# Designing a minibinder for a Pseudomonas LuxR-type protein

The target is a Pseudomonas protein containing a LuxR-type helix-turn-helix domain, and the binder is a helical protein of 88 residues.

Target sequence: MNIATITAGNWAGSLGRGLAPRELEATLYAANDLTAKEIARLMGITPGAVSKRLDDAKFKLGVRSIRGLVMEAFKRGLIHTFTPDPQQQNSDCEGVFLA

Starting binder sequence: DEEDILKEFKEYTKDNPILRKMIKLMDKKDAKAFVRFLKSFGYEKMSRKQRRNSLKQMLRLFADFYKDEGKDELAEKFEKLLKELEKQ

Co-folded model of the target and the binder:
Amino acid sequence: MNIATITAGNWAGSLGRGLAPRELEATLYAANDLTAKEIARLMGITPGAVSKRLDDAKFKLGVRSIRGLVMEAFKRGLIHTFTPDPQQQNSDCEGVFLA
Amino acid sequence: DEEDILKEFKEYTKDNPILRKMIKLMDKKDAKAFVRFLKSFGYEKMSRKQRRNSLKQMLRLFADFYKDEGKDELAEKFEKLLKELEKQ
């Protein structure tokens, strides 16, 4: 397991490629069209903390919006589409209720 | 090269008119990058279900992105392709 990945609903992403783990996780939830409030609930942090992580990701990727963040992350291959399998046991970063 | 990418892409998208239409909506530079991404990700080797879901998510992403950019006509075209896909 040289590159760890995380999944969130219809998207997956690779750790260690420029976004911090929490930044990548928040970006994946944003790719699933979740609000900051919904993301906060899933991540167990405040909506303000979610916004900060997304702002940091936007800064790192040189974009100005969350939709731009998701698009740029997709274009760079940091995230990709994922088709969830029904009712499978999750690994280290799952528990995503969208899957 | 550019022409080889477009020829290969045309051949493998001939049975997927929604994907072909989606790429024709992009400017030439973005279309080339997108095709290269799809090939590197192994899109053509996915199952029919995986490709359908992947296409749905990409159409949604592009429609939302272009709407945010103020390109409403383009966003609407991507939205119409998404609706077409959902009817299949």

The site spans a target helix bearing Arg67, Gly68, Val70, Met71, Phe74 and Lys75, strand residues Trp11, His80 and Thr81, and loop residues Asn10, Asp33 and Phe82 to Pro84. The binder faces it with helices 3 and 4.

All structures and outcomes here are computed, and none has been tested in the laboratory. Each design mutates the parent sequence, meaning the best binder so far, and is compared with it.

## 1. How does the design fare with Leu61→Asp and Asp64→Gly in helix 4?

It comes out far behind in the prediction, with no reliable binding position. In the parent, Leu61 nestles among the target's Trp11, Val70, Met71 and Phe74, while Asp64 rests against the target's Arg67. Burying a charge in that greasy patch is probably costly, and glycine may also loosen the helix.

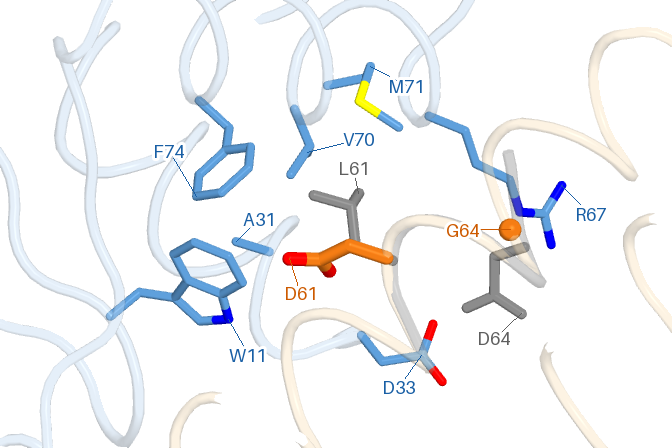
Leu61→Asp and Asp64→Gly are overlaid on the parent's pose near target Trp11, Arg67, Met71 and Phe74, with old side chains gray, new ones orange and target residues blue. The close-ups each come from a single predicted structure, whose polar contacts are dashed; the discussion ignores those that don't recur across predictions.

## 2. What follows from Phe41→Tyr in helix 3 and Gln57→His in helix 4?

The prediction puts this design behind. Tyr41 keeps phenylalanine's contact with the target's His80 and adds Phe82. His57 hydrogen-bonds to the target's Asn10 but gives up Trp11, which glutamine touched. Binder Ser54 also packs less against target Thr81, so the losses may outweigh the gains.

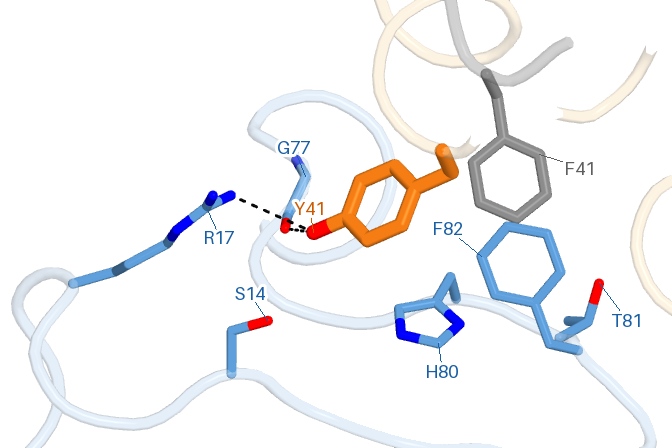
Phe41→Tyr is shown with target His80, Thr81 and Phe82.

## 3. What do Leu61→Val and Phe62→Leu do in helix 4?

They leave the design far behind, without a dependable pose. The original residues both cover the target's Met71 and Phe74. Their replacements are hydrophobic but smaller, which suggests that this patch needs filling as well as nonpolar chemistry.

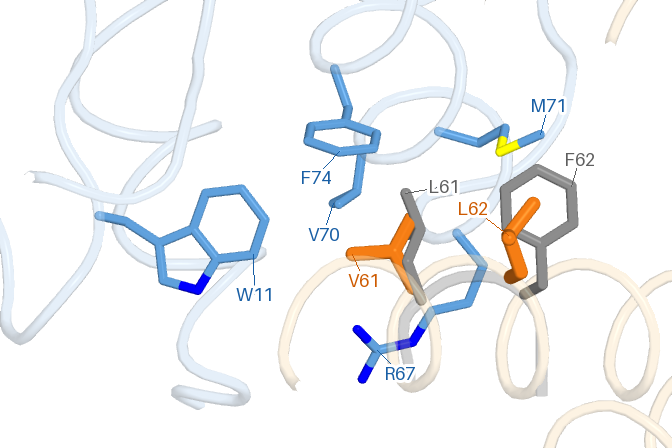
Leu61→Val and Phe62→Leu appear beside target Trp11, Met71 and Phe74.

## 4. How does helix 3 respond to Asp30→Ala and Phe41→Met?

This design falls far behind, and its placement on the target is uncertain. In the parent, Asp30 only grazes the target's Lys75, and Phe41 lies against the target's His80. Losing either a negative charge near lysine or a flat ring against histidine could be responsible.

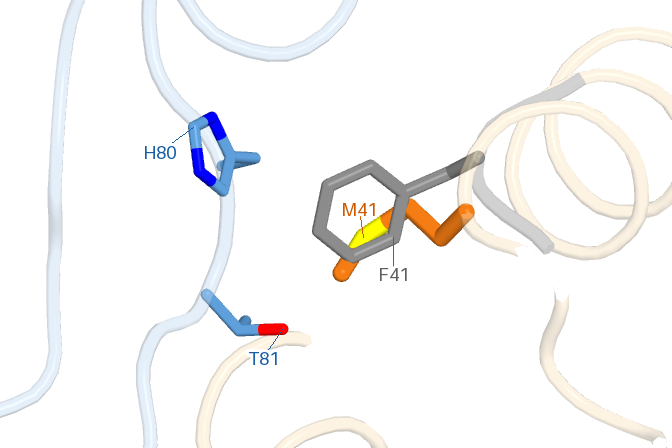
Phe41→Met is overlaid on the parent's pose beside target His80 and Thr81.

## 5. Where do Phe34→Met in helix 3 and Gln50→Leu in helix 4 leave the design?

It comes out behind. Met34 still touches the target's Phe74, and Leu50 still touches Thr83. Nearby, binder Leu38 and Tyr43 reach target Phe82, but binder Phe37 leaves target Phe74, and binder Asn53 loses its hydrogen bond to target Thr83. The added packing apparently does not compensate.

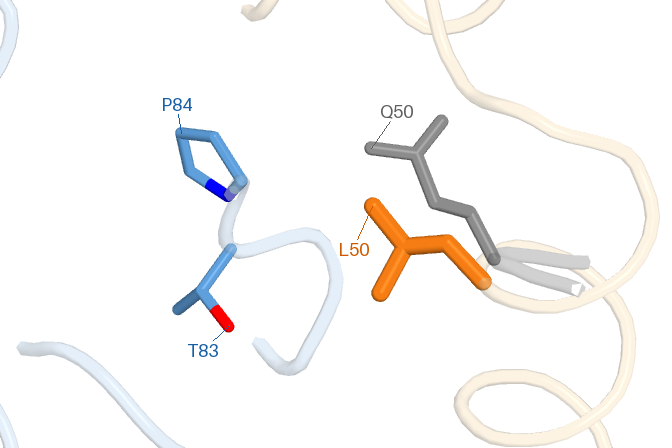
Gln50→Leu is drawn with target Thr83 and Pro84.

## 6. What happens with Gln57→Arg and Leu61→Met in helix 4?

The design lands far behind. Met61 keeps leucine's partners, whereas Arg57 retains the target's Asn10 but loses Trp11. The binder shifts, breaking hydrogen bonds from its Asn53 and Ser54 to the target's Thr83 and Thr81. Those losses may matter more than a new salt bridge from binder Asp64 to target Arg67.

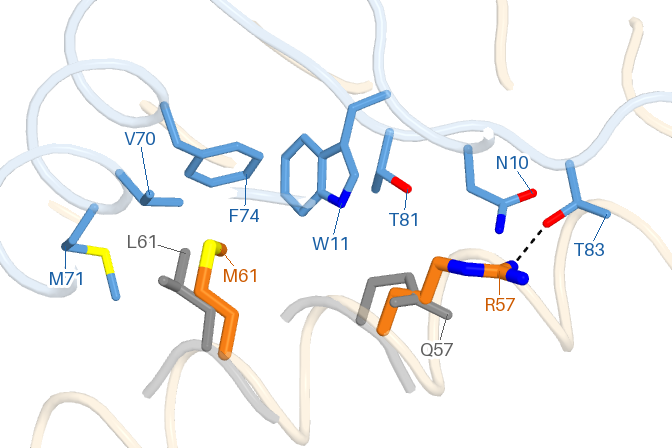
Gln57→Arg and Leu61→Met are seen with target Asn10, Trp11, Met71 and Phe74.

## 7. What comes of Phe41→Leu in helix 3 with Leu61→Phe in helix 4?

The pair comes out far behind in the prediction. The binder docks differently, with residue 41 moving from the target's His80 to Thr81. Phe61 keeps the target's Met71 but trades leucine's other partners for Arg67, Val96 and Phe97. The ring may be too bulky for the original spot, although Leu41 could also cause the move.

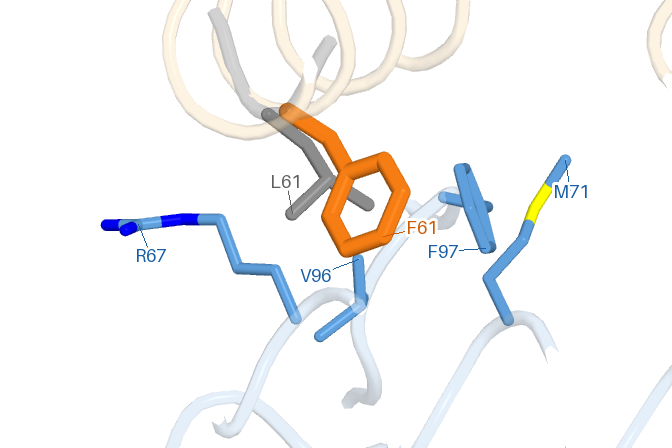
Leu61→Phe is shown with target Arg67, Met71, Val96 and Phe97, the old binder overlaid on the new pose.

## 8. How do Phe37→Gly in helix 3 and Phe65→Tyr in helix 4 compare?

This design comes out ahead and becomes the parent sequence. Gly37 gives up phenylalanine's contact with the target's Phe74. Tyr65 keeps the target's Gly68 and Met71 and also reaches Arg67, which now forms a salt bridge with binder Asp64. Tyrosine plausibly suits the border between greasy and charged surface, but neither mutation is tested alone.

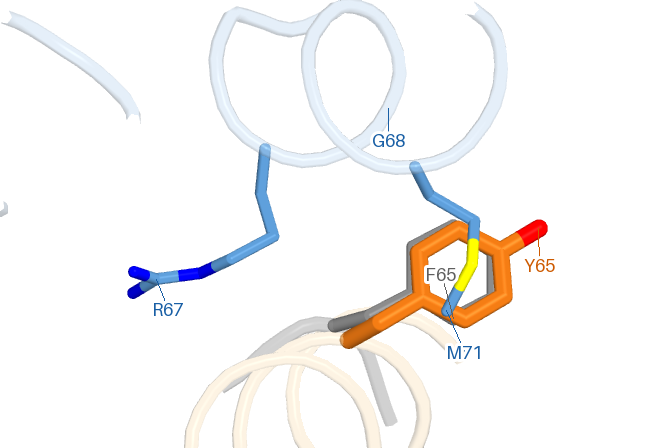
Phe65→Tyr appears with target Arg67, Gly68 and Met71.

## 9. What is the effect of Gln50→Glu and Asp64→Ile in helix 4?

The design drops far behind. Glu50 touches the target's Thr83 as glutamine did. Ile64 removes a negative charge near the target's Asp33 and still touches Arg67, but cannot form a salt bridge with it. That loss may count, as may the new charge at position 50.

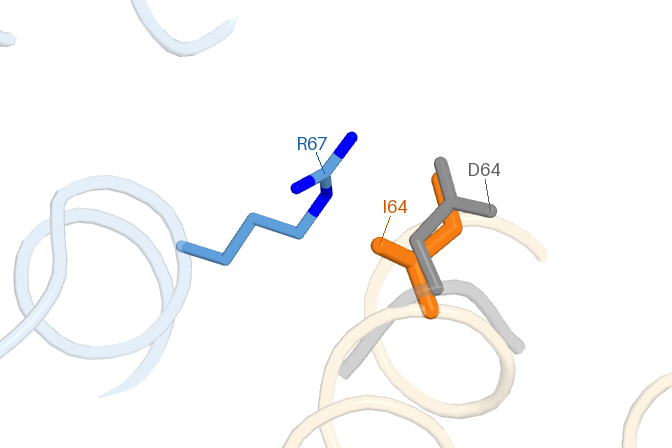
Asp64→Ile is drawn next to target Arg67.

## 10. How does the prediction treat Phe34→Trp in helix 3 and Ser54→Leu in helix 4?

It places them far behind and finds no convincing pose. In the parent, Phe34 meets the target's Phe74, and Ser54 hydrogen-bonds to the target's Thr81. Both replacements are larger and may crowd the interface, and leucine has no hydroxyl to offer threonine.

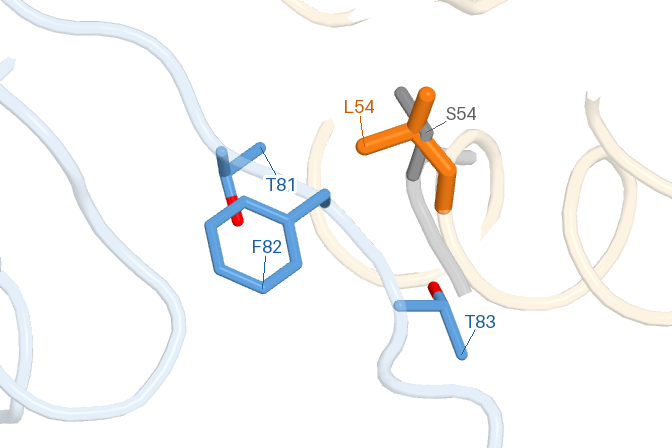
Ser54→Leu is shown beside target Thr81, Phe82 and Thr83.

## 11. What results from Ser54→Gly and Arg60→Lys in helix 4?

The design comes out behind. Gly54 loses serine's hydrogen bond and only brushes the target's Thr81. Lys60 does not maintain arginine's salt bridge to the target's Asp33, and binder Gln57 slips off target Trp11. New contacts from helix 3 seem insufficient to make up for this.

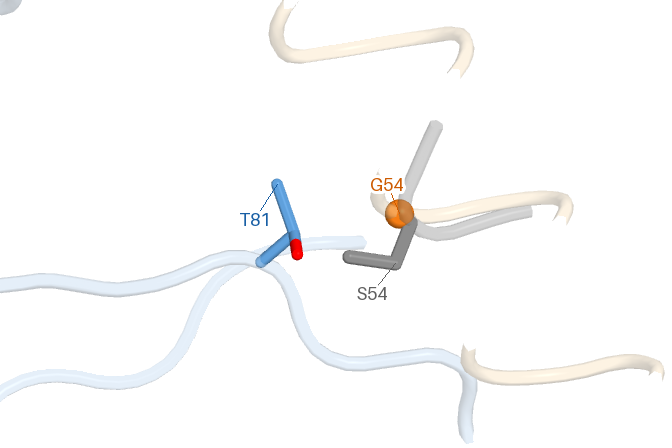
Ser54→Gly is pictured with target Thr81.

## 12. Where does a design with Gln57→Tyr and Tyr65→Arg in helix 4 stand?

It stands far behind, with no trustworthy binding position. The parent's Gln57 lies against the target's Asn10 and Trp11, where tyrosine may be too bulky. Arg65 replaces the ring covering the target's Gly68 and Met71 and could repel the target's Arg67.

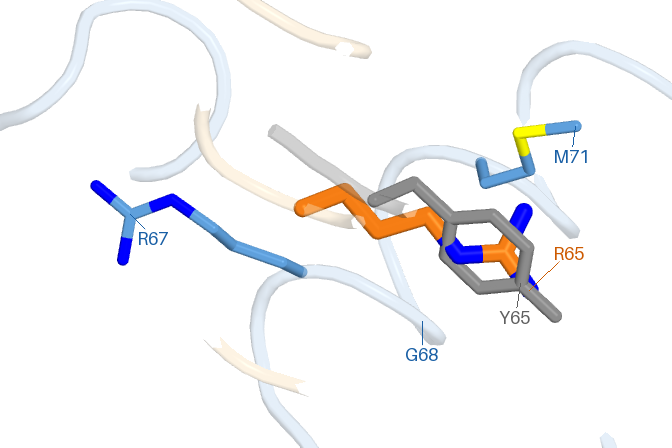
Tyr65→Arg appears with target Arg67, Gly68 and Met71.

## 13. What do Glu3→Lys in helix 1 and Arg60→Lys in helix 4 bring?

The prediction puts this design ahead, and both mutations carry forward. Residue 3 has no lasting target contact before or after. Lys60 here preserves the salt bridge to the target's Asp33, so the contacts do not explain the gain. Since Lys60 also appears in design 11, its effect may depend on the accompanying mutation.

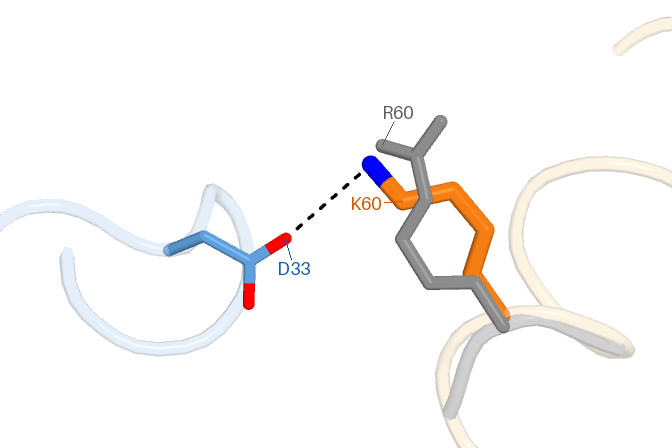
Arg60→Lys is shown with target Asp33.

## 14. How do Lys60→Leu and Asp64→Phe in helix 4 perform?

They come out far behind. Leu60 loses the salt bridge to the target's Asp33, and Phe64 touches the target's Arg67 without aspartate's charge pairing. This charged edge of the site appears poorly served by hydrophobic side chains.

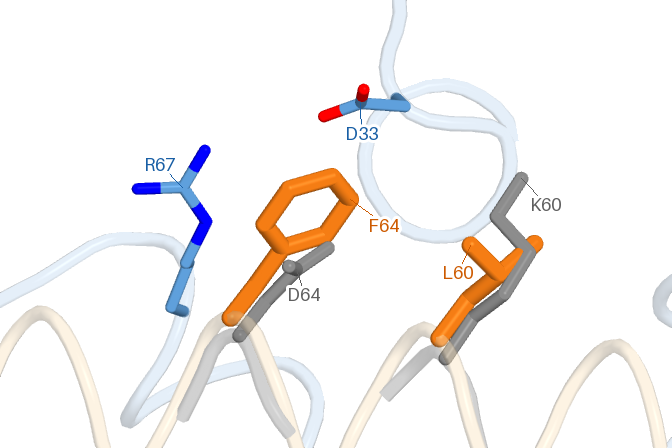
Lys60→Leu and Asp64→Phe are drawn with target Asp33 and Arg67.

## 15. What happens when Phe41→Tyr in helix 3 joins Ser54→Lys in helix 4?

The design ends up far behind, and its pose is unreliable. In the parent, these positions meet the target's His80 and Thr81 respectively. Design 2 still docks with Tyr41, so suspicion falls more on the long, charged lysine replacing a small hydrogen-bonding serine.

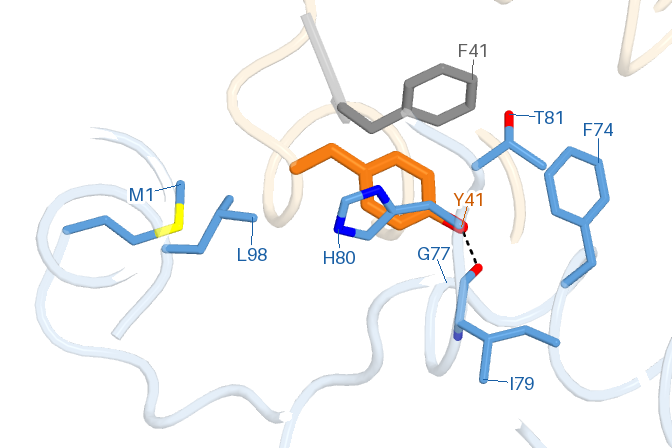
Phe41→Tyr is seen with target Phe74, His80 and Thr81.

## 16. What is the outcome of Tyr65→His and Asp68→Gly in helix 4?

This design falls behind the parent sequence. The smaller His65 keeps the target's Met71 but loses Arg67 and Gly68. Binder Gly68 forfeits aspartate's salt bridge to target Arg67, and the bridge from binder Asp64 goes too. This end of the helix probably holds the target less well.

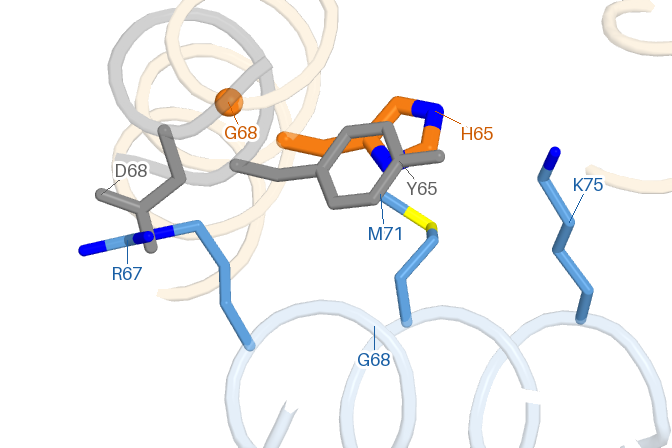
Tyr65→His and Asp68→Gly appear with target Arg67, Gly68 and Met71.

## 17. How does the design fare with Ala33→Ile in helix 3 and Arg51→Lys in helix 4?

It comes out ahead and becomes the new parent sequence. Ile33 reaches the target's Lys75, which alanine did not, while residue 51 stays clear of the target. Binder Asn53 gains a hydrogen bond to the backbone of target Phe82, though binder Asp64 loses its salt bridge to target Arg67 and Tyr65 leaves that arginine. Isoleucine against lysine's carbon chain is a plausible benefit, but its share is not isolated.

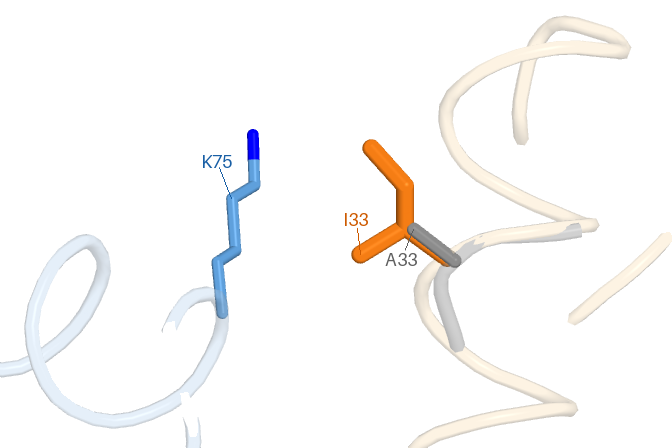
Ala33→Ile is shown beside target Lys75.

## 18. What follows from Arg36→Lys and Phe41→Ile in helix 3?

The prediction leaves this design far behind. Residue 36 makes no lasting target contact in either form. Phe41 now spans the target's Phe74 and His80, but Ile41 reaches only His80. Binder Phe34 also leaves target Phe74, and binder Asp30 loses a salt bridge to target Lys75. Helix 3 seems less well seated, and either mutation could be the cause.

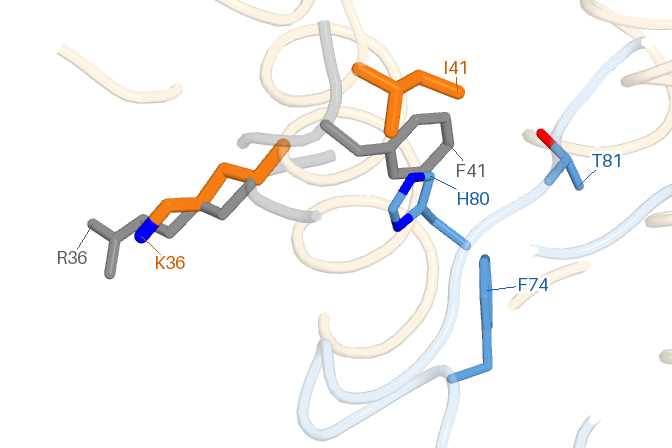
Arg36→Lys and Phe41→Ile are drawn with target Phe74, His80 and Thr81.

## 19. What do Glu8→Ala in helix 1 and Arg36→Lys in helix 3 do?

They put the design far behind. Neither position touches the target steadily before or after, yet the pose shifts. Helix 3 gains contacts, while binder Asn53, Ser54 and Gln57 lose interactions with target Phe82, Thr81 and Trp11 respectively. The effect is presumably indirect, and Lys36, shared with design 18, is an unproven suspect.

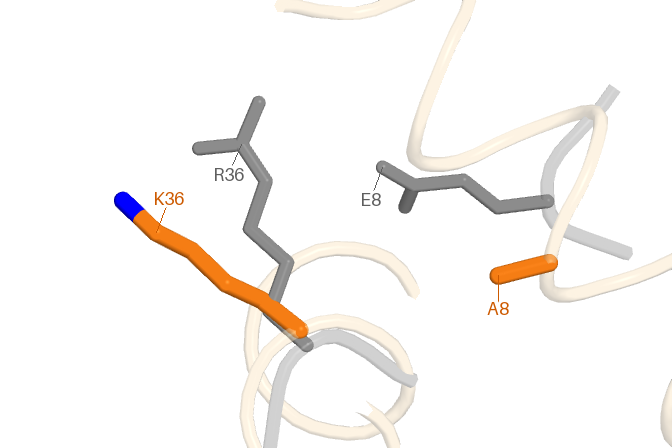
Glu8→Ala and Arg36→Lys are shown with the old binder overlaid on the new pose and no target residue near enough to draw.

## The best design and what this target wants

Design 17 is the best overall, coming out far ahead of the start with a confidently predicted interface. It carries Glu3→Lys, Ala33→Ile, Phe37→Gly, Arg51→Lys, Arg60→Lys and Phe65→Tyr.

Final binder sequence: DEKDILKEFKEYTKDNPILRKMIKLMDKKDAKIFVRGLKSFGYEKMSRKQKRNSLKQMLKLFADYYKDEGKDELAEKFEKLLKELEKQ

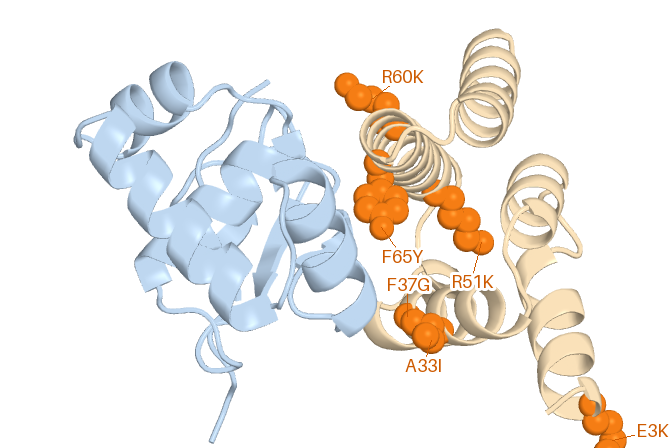
The final complex shows the target in pale blue and the binder in pale orange, with side chains that differ from the start as orange spheres.

Because the mutations come in pairs, preferences at single positions are inferences. The predictions favor a closely fitted hydrophobic center around the target's Met71 and Phe74, with binder Leu61 in the middle and phenylalanines at 34, 41 and 62. Tyrosine at 65 covers the target's Gly68 and Met71, while the ring at 37 is dispensable, at least alongside Tyr65.

Around that center, they favor binder Gln57 against target Asn10 and Trp11, Gln50 against Thr83, and compact hydrogen-bonding residues, Asn53 and Ser54, along the target's Thr81 to Thr83. At the edges, the favored arrangement has a positive residue at 60 for target Asp33, aspartates at 64 and 68 near target Arg67, and Asp30 and Ile33 beside target Lys75.

The predictions argue against charging or reshaping Leu61, replacing Phe41 or Ser54, and putting hydrophobic residues at 60 and 64. They also warn against assuming that a position away from the target, such as 8 or 36, is free to change.